Scientist: The target is a DUF2958 domain-containing protein from Arthrobacter.

Target sequence: MAYPTFPEINRDRRGYPFYGPELSDAPDLYGTEEVPAEEKLVYARYSLGESEWMIFETDKLTGEAFGFVVLNGDTEMAEMGYIDVMALEGAVTPFGSIIERDRNWTPKPFGEVDPRGR

Starting nanobody, numbered sequentially along the chain: QVQLVESGGGSVQAGGSLRLSCAASGNLSGFLEFGWFRQAPGKEREGVAALLRGSGSTYYADSVKGRFTVSLDNAKNTVYLQMNSLKPEDTALYYCAAIRLIPGSDVGSVVTQVYWGQGTQVTVSA

In silico complex, binder last:
């Protein structure tokens, strides 16, 4: 089942699709429940400055995701949680900065890319 | 909690230069983006220049591109705005802003949180 494609608010500013094919390749929600954190594959990565969203699982019906979130480079408070990917697409700072998709990302174990240095 | 204090404003003739400073009283490492807004009399506040922490990407309003430069000194917790080739239309109250992301009220969402300085006046005479 393919990941839903929503209308994009910031498509012209970004210049490329926010919803990439890698979102369809991720397991359904709870699909990695029994997988150790460091072994979960990161299928997609979004970022803005030192904030990043690493996607482990997607809900192909709702567009919700589960992944690892770092806000503002704060690795102390970084944690796994649910991610509203449509809200990420629409977020804009007062200066007009928007969240970007890493278009060169290939799936890799979380343990290799964990920003907490592990 | 961070407090932002601007300095370096003043009066200058057209063609001149000024450097604005914005000293932070807290650690800026937890912030996403820093920059400057300005507000001229009778106009809405507008973004002038900004810098994303990490990547170092910058934004400039079209009216200031090539003349203004934003920079960050992490060791001093200070954001700068170098303003060259100043024009009378650059006359405004300049505000420093620091921006971070916080979780929104909906699960999985984010919103911006903005901290403002009190402002420093720049006046450019013809």
């Amino acid at each position: 089942m393919a990941y839903p494609t929503f209308p994009e608010i910031n498509r012209d500013r970004r210049g490329y699709p926010f919803y990439g094919p890698e979102l369809s390749d991720a397991p359904d929600l709870y699909g990695t429940e029994e997988v150790p954190a460091e072994e979960k594959l990161v299928y997609a990565r979004y970022s803005l400055g030192e904030s990043e969203w690493m996607i482990f699982e997607t809900d192909k019906l709702t567009g919700e995701a589960f992944g690892f979130v770092v806000l503002n480079g704060d690795t102390e408070m970084a944690e796994m949680g649910y991610i509203d990917v449509m809200a990420l697409e629409g977020a804009v700072t007062p200066f007009g900065s928007i969240i970007e998709r890493d278009r060169n990302w290939t799936p890799k174990p979380f343990g290799e890319v964990d920003p907490r240095g592990r | 909690q961070v407090q932002l204090v601007e300095s370096g404003g003043g009066s200058v003739q057209a063609g001149g230069s000024l450097r604005l400073s914005c000293a932070a009283s807290g650690n800026l490492s937890g912030f996403l983006e820093f920059g400057w807004f300005r507000q001229a009399p009778g106009k809405e506040r507008e973004g002038v220049a900004a810098l994303l922490r990490g990547s170092g990407s910058t934004y400039y309003a079209d009216s200031v591109k090539g003349r203004f430069t934003v920079s960050l000194d992490n060791a001093k917790n200070t954001v700068y705005l170098q303003m060259n080739s100043l024009k009378p239309e650059d006359t405004a109250l300049y505000y420093c802003a620091a921006i971070r992301l916080i979780p929104g009220s909906d699960v999985g969402s984010v919103v911006t949180q903005v901290y403002w300085g009190q402002g420093t006046q720049v006046t450019v005479s013809a």

Every structure and binding outcome here comes from computation, not measurement.

What does the binder edit F34I do to complex formation?

Colleague: It is predicted to leave it essentially unaffected. In CDR1, phenylalanine and isoleucine both only graze target F95, so the ring appears to add little to the interface. The parent sequence stays as it is.

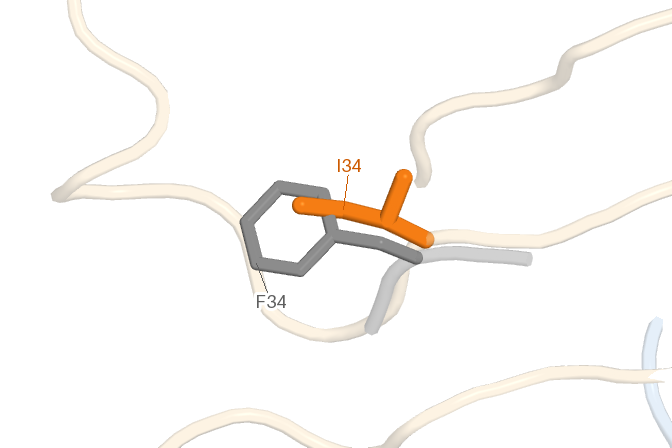
F34I is shown with no target residue near enough to draw; close-ups colour old side chains gray, new ones orange and target residues blue. The close-ups each come from a single predicted structure, whose polar contacts are dashed; the text goes by what most predictions agree on, which may be fewer bonds.

Scientist: Do G30N and I102V together tighten or loosen the modelled complex?

Colleague: They tighten it, and both enter the parent sequence. In CDR1, G30 only brushes target N72, whereas asparagine has an amide that hydrogen-bonds to target D74. Position 102 in CDR3 just skims target L71 either way. The new bond is the likelier cause, though the edits arrive together.

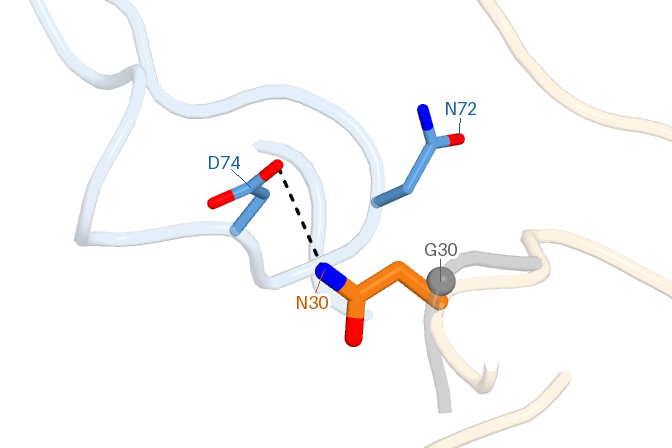
G30N is shown with target N72 and D74.

Scientist: Is the variant with G35N, A50P, G108L and T112Y an upgrade?

Colleague: No, a predicted downgrade. In CDR3, G108 forms backbone hydrogen bonds with target Y82 and D84, while leucine here holds no steady contact. In CDR2, proline largely gives up alanine's packing on target F95. N35 does settle against that ring, and Y112 adds target T93, but the losses may outweigh these gains.

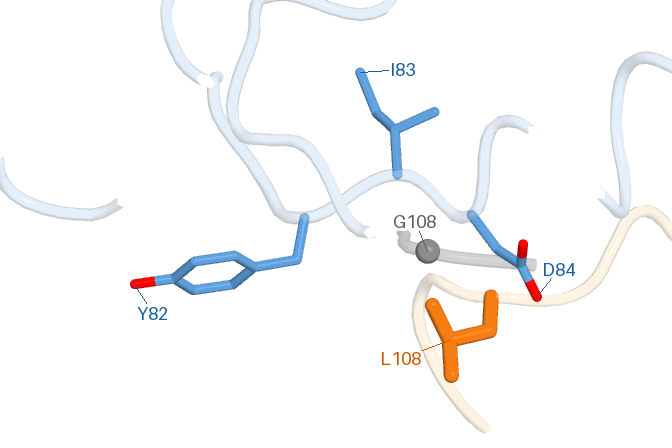
G108L is shown with target Y82, I83 and D84.

Scientist: Does the F34L and V107I variant bind worse than the parent sequence?

Colleague: No, they're predicted to be comparable, so neither edit is kept. Position 34 again hardly reaches target F95. At 107 in CDR3, isoleucine stays against target E79 and trades target G81 for V69, which looks like an even exchange.

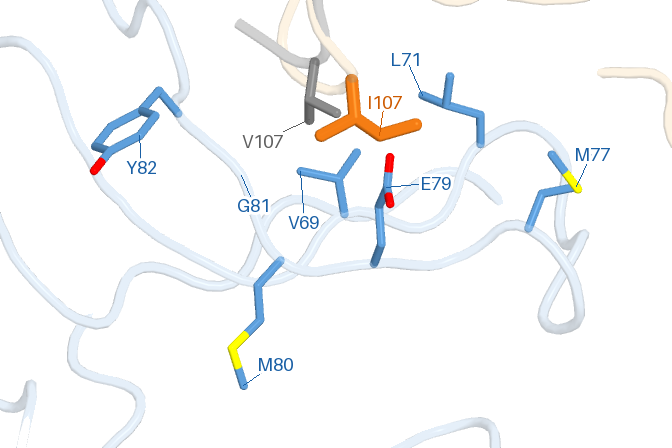
V107I is shown with target V69, L71, M77 and E79 to Y82.

Scientist: True or false: F31H would boost affinity.

Colleague: False; predicted affinity stays about level, and the edit is dropped. Either ring at this CDR1 position makes only glancing contact with target N72, so histidine's polarity seems to find no use.

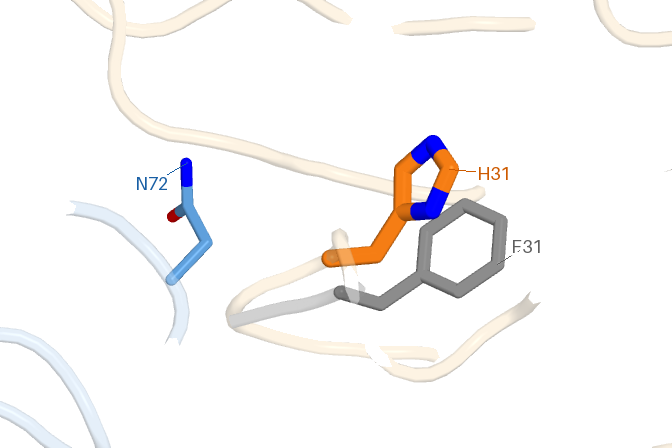
F31H is shown with target N72.

Scientist: Is it true that N30G with G108L binds more poorly than the parent sequence?

Colleague: Yes, according to the prediction. Restoring glycine at 30 removes the hydrogen bond to target D74. This time L108 lies against target E64, Y82 and D84, but of glycine's backbone bonds it keeps only the one to D84. Either edit could be responsible.

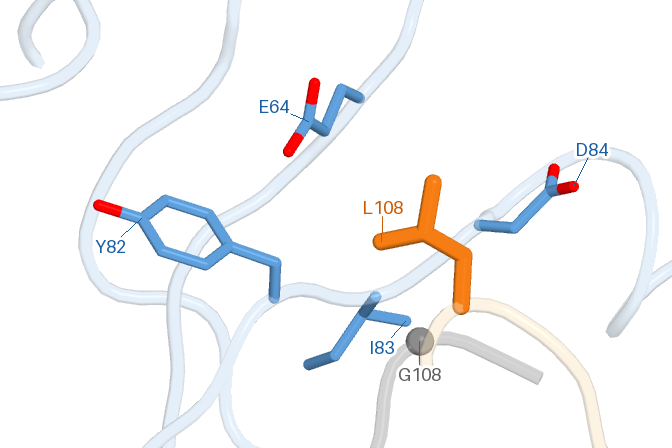
G108L is shown with target E64, Y82, I83 and D84.

Scientist: What do you expect from G35S, Y59F, G108A and V114P?

Colleague: Complex formation is predicted to be disfavoured. S35 and F59 gain packing on target F95, P114 on target P94, and A108 on target Y82 and I83. However, the backbone bond from 108 to target Y82 goes, and binder E33 and L52 lose packing on target F95 and G49 respectively. The added contacts may come at the expense of the existing fit.

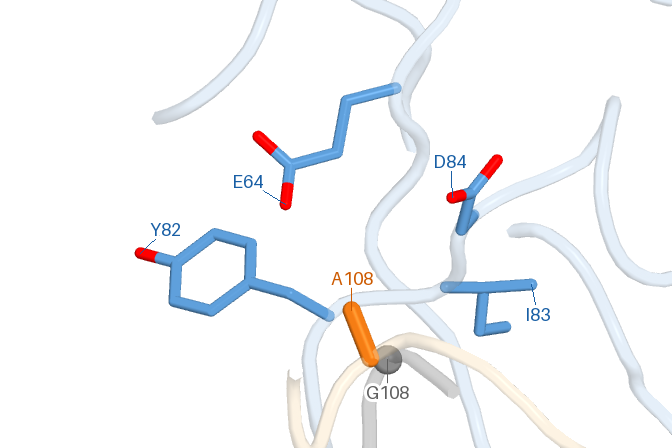
G108A is shown with target E64, Y82, I83 and D84.

Scientist: In the model, do L52E, R53L, I99E and G108H tighten or loosen the complex?

Colleague: They loosen it greatly. In CDR2, L52 rests on target L48 and G49, which glutamate scarcely reaches, and L53 loses arginine's light touch on target G49 and E50. In CDR3, E99 puts a charge where isoleucine meets target P94 and F95, while H108 touches target Y82 without glycine's backbone bonds. Placing carboxylates against nonpolar surfaces is plausibly costly, since they shed water without gaining a partner.

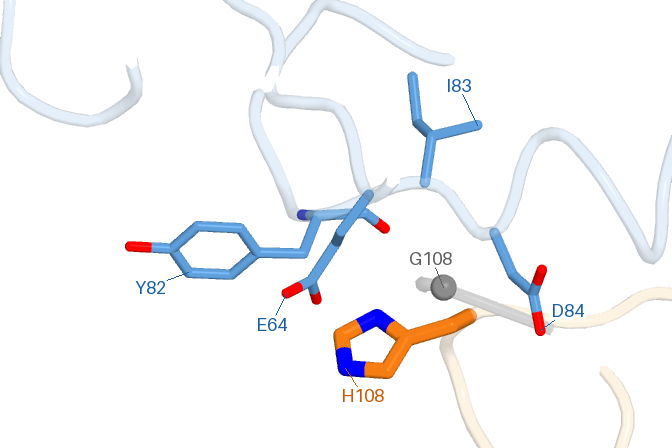
G108H is shown with target E64, Y82, I83 and D84.

Scientist: Is R100H an upgrade?

Colleague: No, it's computed to be a downgrade. Arginine at this CDR3 position hardly meets target N72, whereas histidine packs and hydrogen-bonds there. Neighbouring binder L101 slips off target L71, but that also happens with F31H at no evident cost. The contacts don't explain this result.

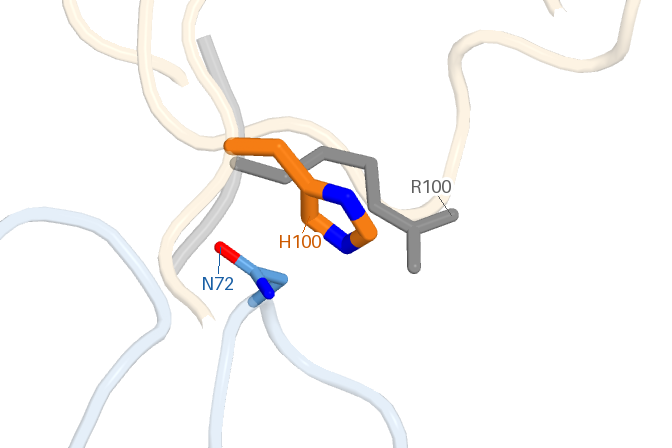
R100H is shown with target N72.

Scientist: Is the G108R variant worse at binding than the parent sequence?

Colleague: No, it's predicted to be better, and R108 is carried forward. Arginine keeps the backbone bond to target D84, lies along target Y82 and I83, and forms a salt bridge with target E64. Binder R53 also pairs with target E50, although binder D106 now sits near the like-charged target D84. Arginine's reach and positive charge probably suit this acidic patch, offering a pairing that leucine, alanine and histidine do not make.

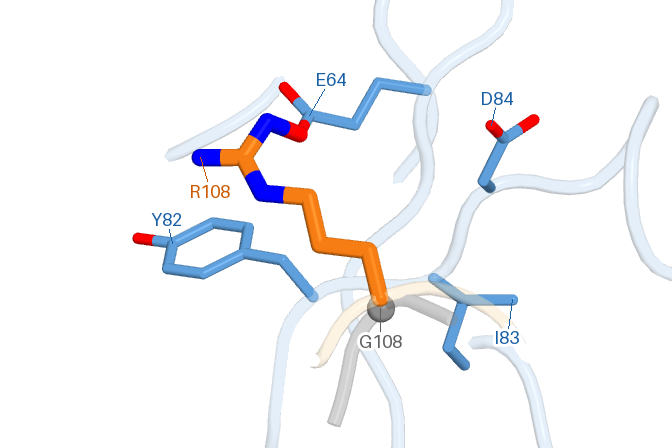
G108R is shown with target E64, Y82, I83 and D84.

Scientist: True or false: T112W would raise affinity.

Colleague: False; predicted affinity goes down. In CDR3, threonine sits on target T93 and P94, and tryptophan extends that coverage to target A91 and V92. Meanwhile binder R108 loses its backbone bond to target D84, and binder V110 leaves target W53. The bulky ring may be displacing the loop.

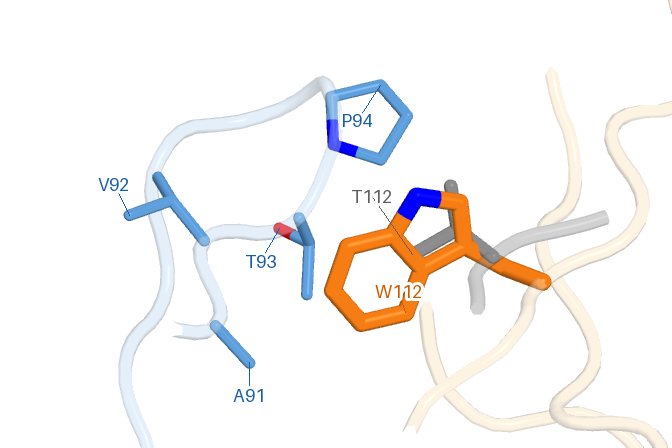
T112W is shown with target A91, V92, T93 and P94.

Scientist: Would S29L, A50V, V107Y and V110L give poorer binding than the parent sequence?

Colleague: Yes, the model has binding weakening. Where V107 only brushes target Y82, tyrosine covers target V69, L71 and E79 and hydrogen-bonds to E79. But L110 loses valine's contact with target L71, and L29 loses serine's faint touch on target N72. V50 stays on target F95, while framework F37 of the binder leaves target P94. With these edits combined, tyrosine's own effect is unclear.

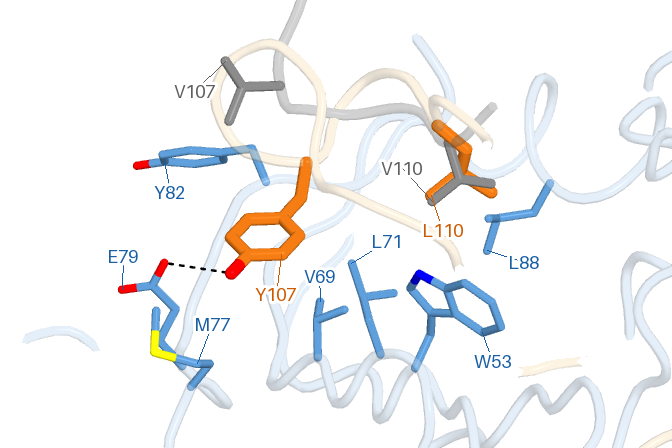
V107Y and V110L are shown with target W53, V69, L71, M77, E79, Y82 and L88.

Scientist: How do G104V, S105N, D106G and V107F affect complex formation?

Colleague: It is predicted to be favoured, and all four CDR3 edits join the parent sequence. F107 spreads over target V69, L71 and E79, well beyond valine's reach. D106G removes the negative charge near target D84, and binder R108 gains a backbone bond to target Y82. Positions 104 and 105 have no steady contact before or after. Better packing and less repulsion are both plausible, but can't be separated.

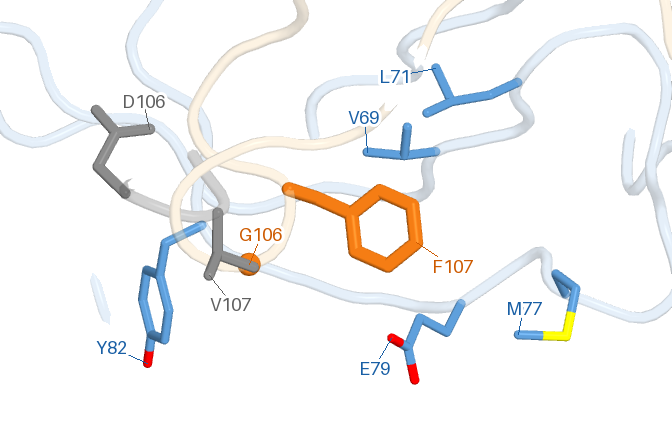
V107F and D106G are shown with target V69, L71, M77, E79 and Y82, with the old binder laid onto the new pose.

Scientist: Do L32I, E33N, G35F and T112W tighten or loosen the computed complex?

Colleague: They loosen it sharply. In CDR1, L32 leans on target L48, and E33 hydrogen-bonds to target T93 and S97 while touching F95. Neither replacement holds any steady contact. F35 meets target F95, but binder A97 and I99 lose it, which suggests crowding. W112 adds packing and a hydrogen bond to the backbone of target V92, without rescuing the variant.

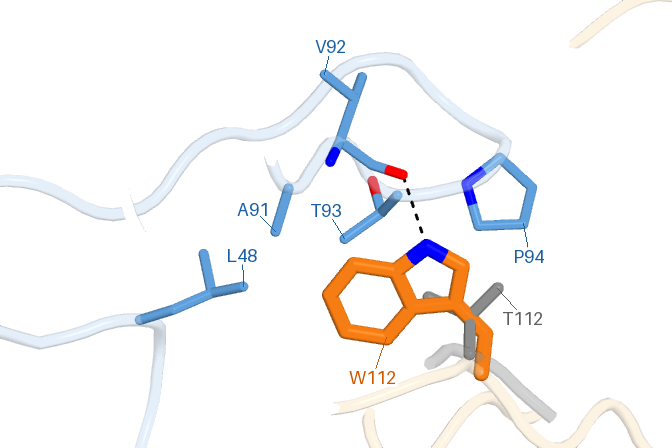
T112W is shown with target L48, A91, V92, T93 and P94.

Scientist: Is L52F with F107I an upgrade?

Colleague: No, a large predicted downgrade. F52 abandons leucine's place on target L48 and G49 and merely grazes target S97, while binder R53 loses target E50. I107 keeps target V69 and E79 and adds G81, but misses L71. Both swaps stay hydrophobic, so shape probably matters here.

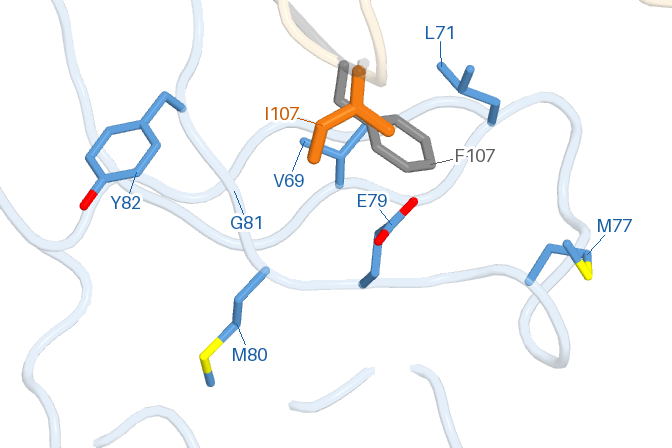
F107I is shown with target V69, L71, M77 and E79 to Y82.

Scientist: Is the variant with S29D, F31Y, G35Y and R100Y worse than the parent sequence?

Colleague: Yes, far worse in the prediction. Y35 presses on target P94 and F95, and binder F37 loses both, so a large residue at 35 again seems to crowd its neighbours. D29 brings a negative charge near target E50, Y31 loses its faint contact with target N72, and Y100 gains packing there. No edit can be blamed alone.

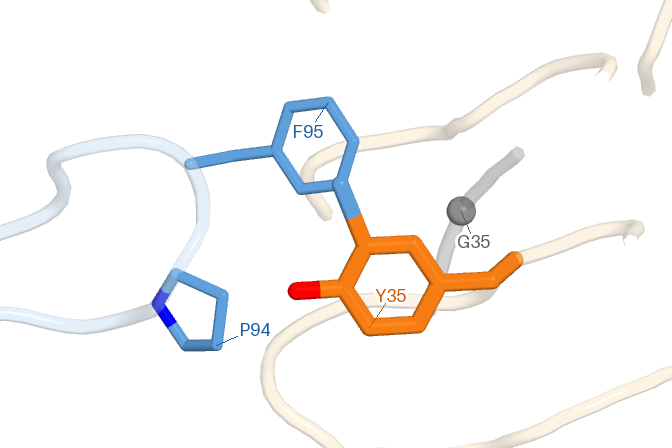
G35Y is shown with target P94 and F95.

Scientist: True or false: E33L with R53Q would boost affinity.

Colleague: False; affinity is expected to fall. Leucine touches target T93 and F95 but cannot make glutamate's hydrogen bonds to target T93 and S97. Glutamine lacks arginine's charge and only skims target G49 and E50. Both edits give up polar complementarity, which likely explains the decline.

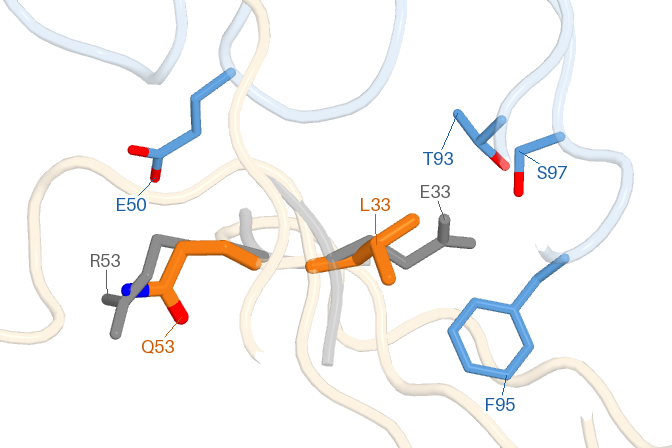
E33L and R53Q are shown with target E50, T93, F95 and S97.

Scientist: Which design is best overall?

Colleague: The one carrying G30N, I102V, G104V, S105N, D106G, V107F and G108R. It is predicted to bind far better than the start, with a confidently modelled interface, although N30's bond to target D74 is not among its final contacts.

Final sequence: QVQLVESGGGSVQAGGSLRLSCAASGNLSNFLEFGWFRQAPGKEREGVAALLRGSGSTYYADSVKGRFTVSLDNAKNTVYLQMNSLKPEDTALYYCAAIRLVPVNGFRSVVTQVYWGQGTQVTVSA

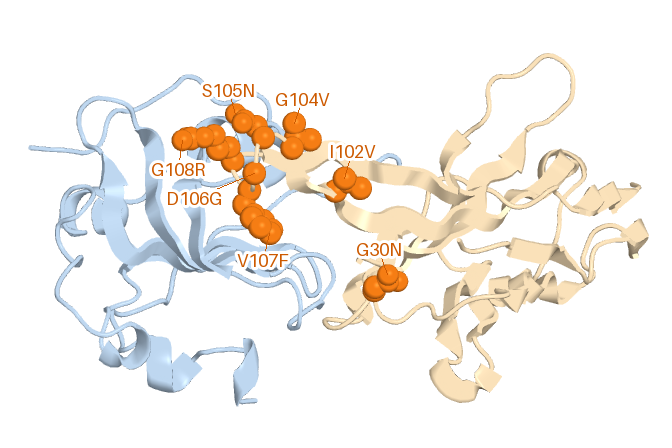
The final complex has the target in pale blue, the binder in pale orange and side chains that differ from the start as orange spheres.

Scientist: What does this target want from a binder?

Colleague: The predictions favour a close, largely nonpolar fit around target P94 and F95, supplied by binder F37, A50, Y59, A97, I99 and T112. They favour leucines at binder 32 and 52 against target L48, binder E33 bonding to target T93 and S97, and binder R53 beside target E50.

In CDR3, the clearest single gain is R108, which pairs with target E64 while its backbone bonds to target Y82 and D84. The best design also sets aromatic F107 on target V69, L71 and E79, with binder P103 and V110 on target L71 and binder L101 on target W53.

The predictions disfavour tryptophan at 112 and histidine at 100. Less certainly, since those edits come in groups, they argue against bulk at 35, replacing L52 or E33, and acidic side chains facing nonpolar or acidic patches. Extra contacts often fail to help when established ones are lost.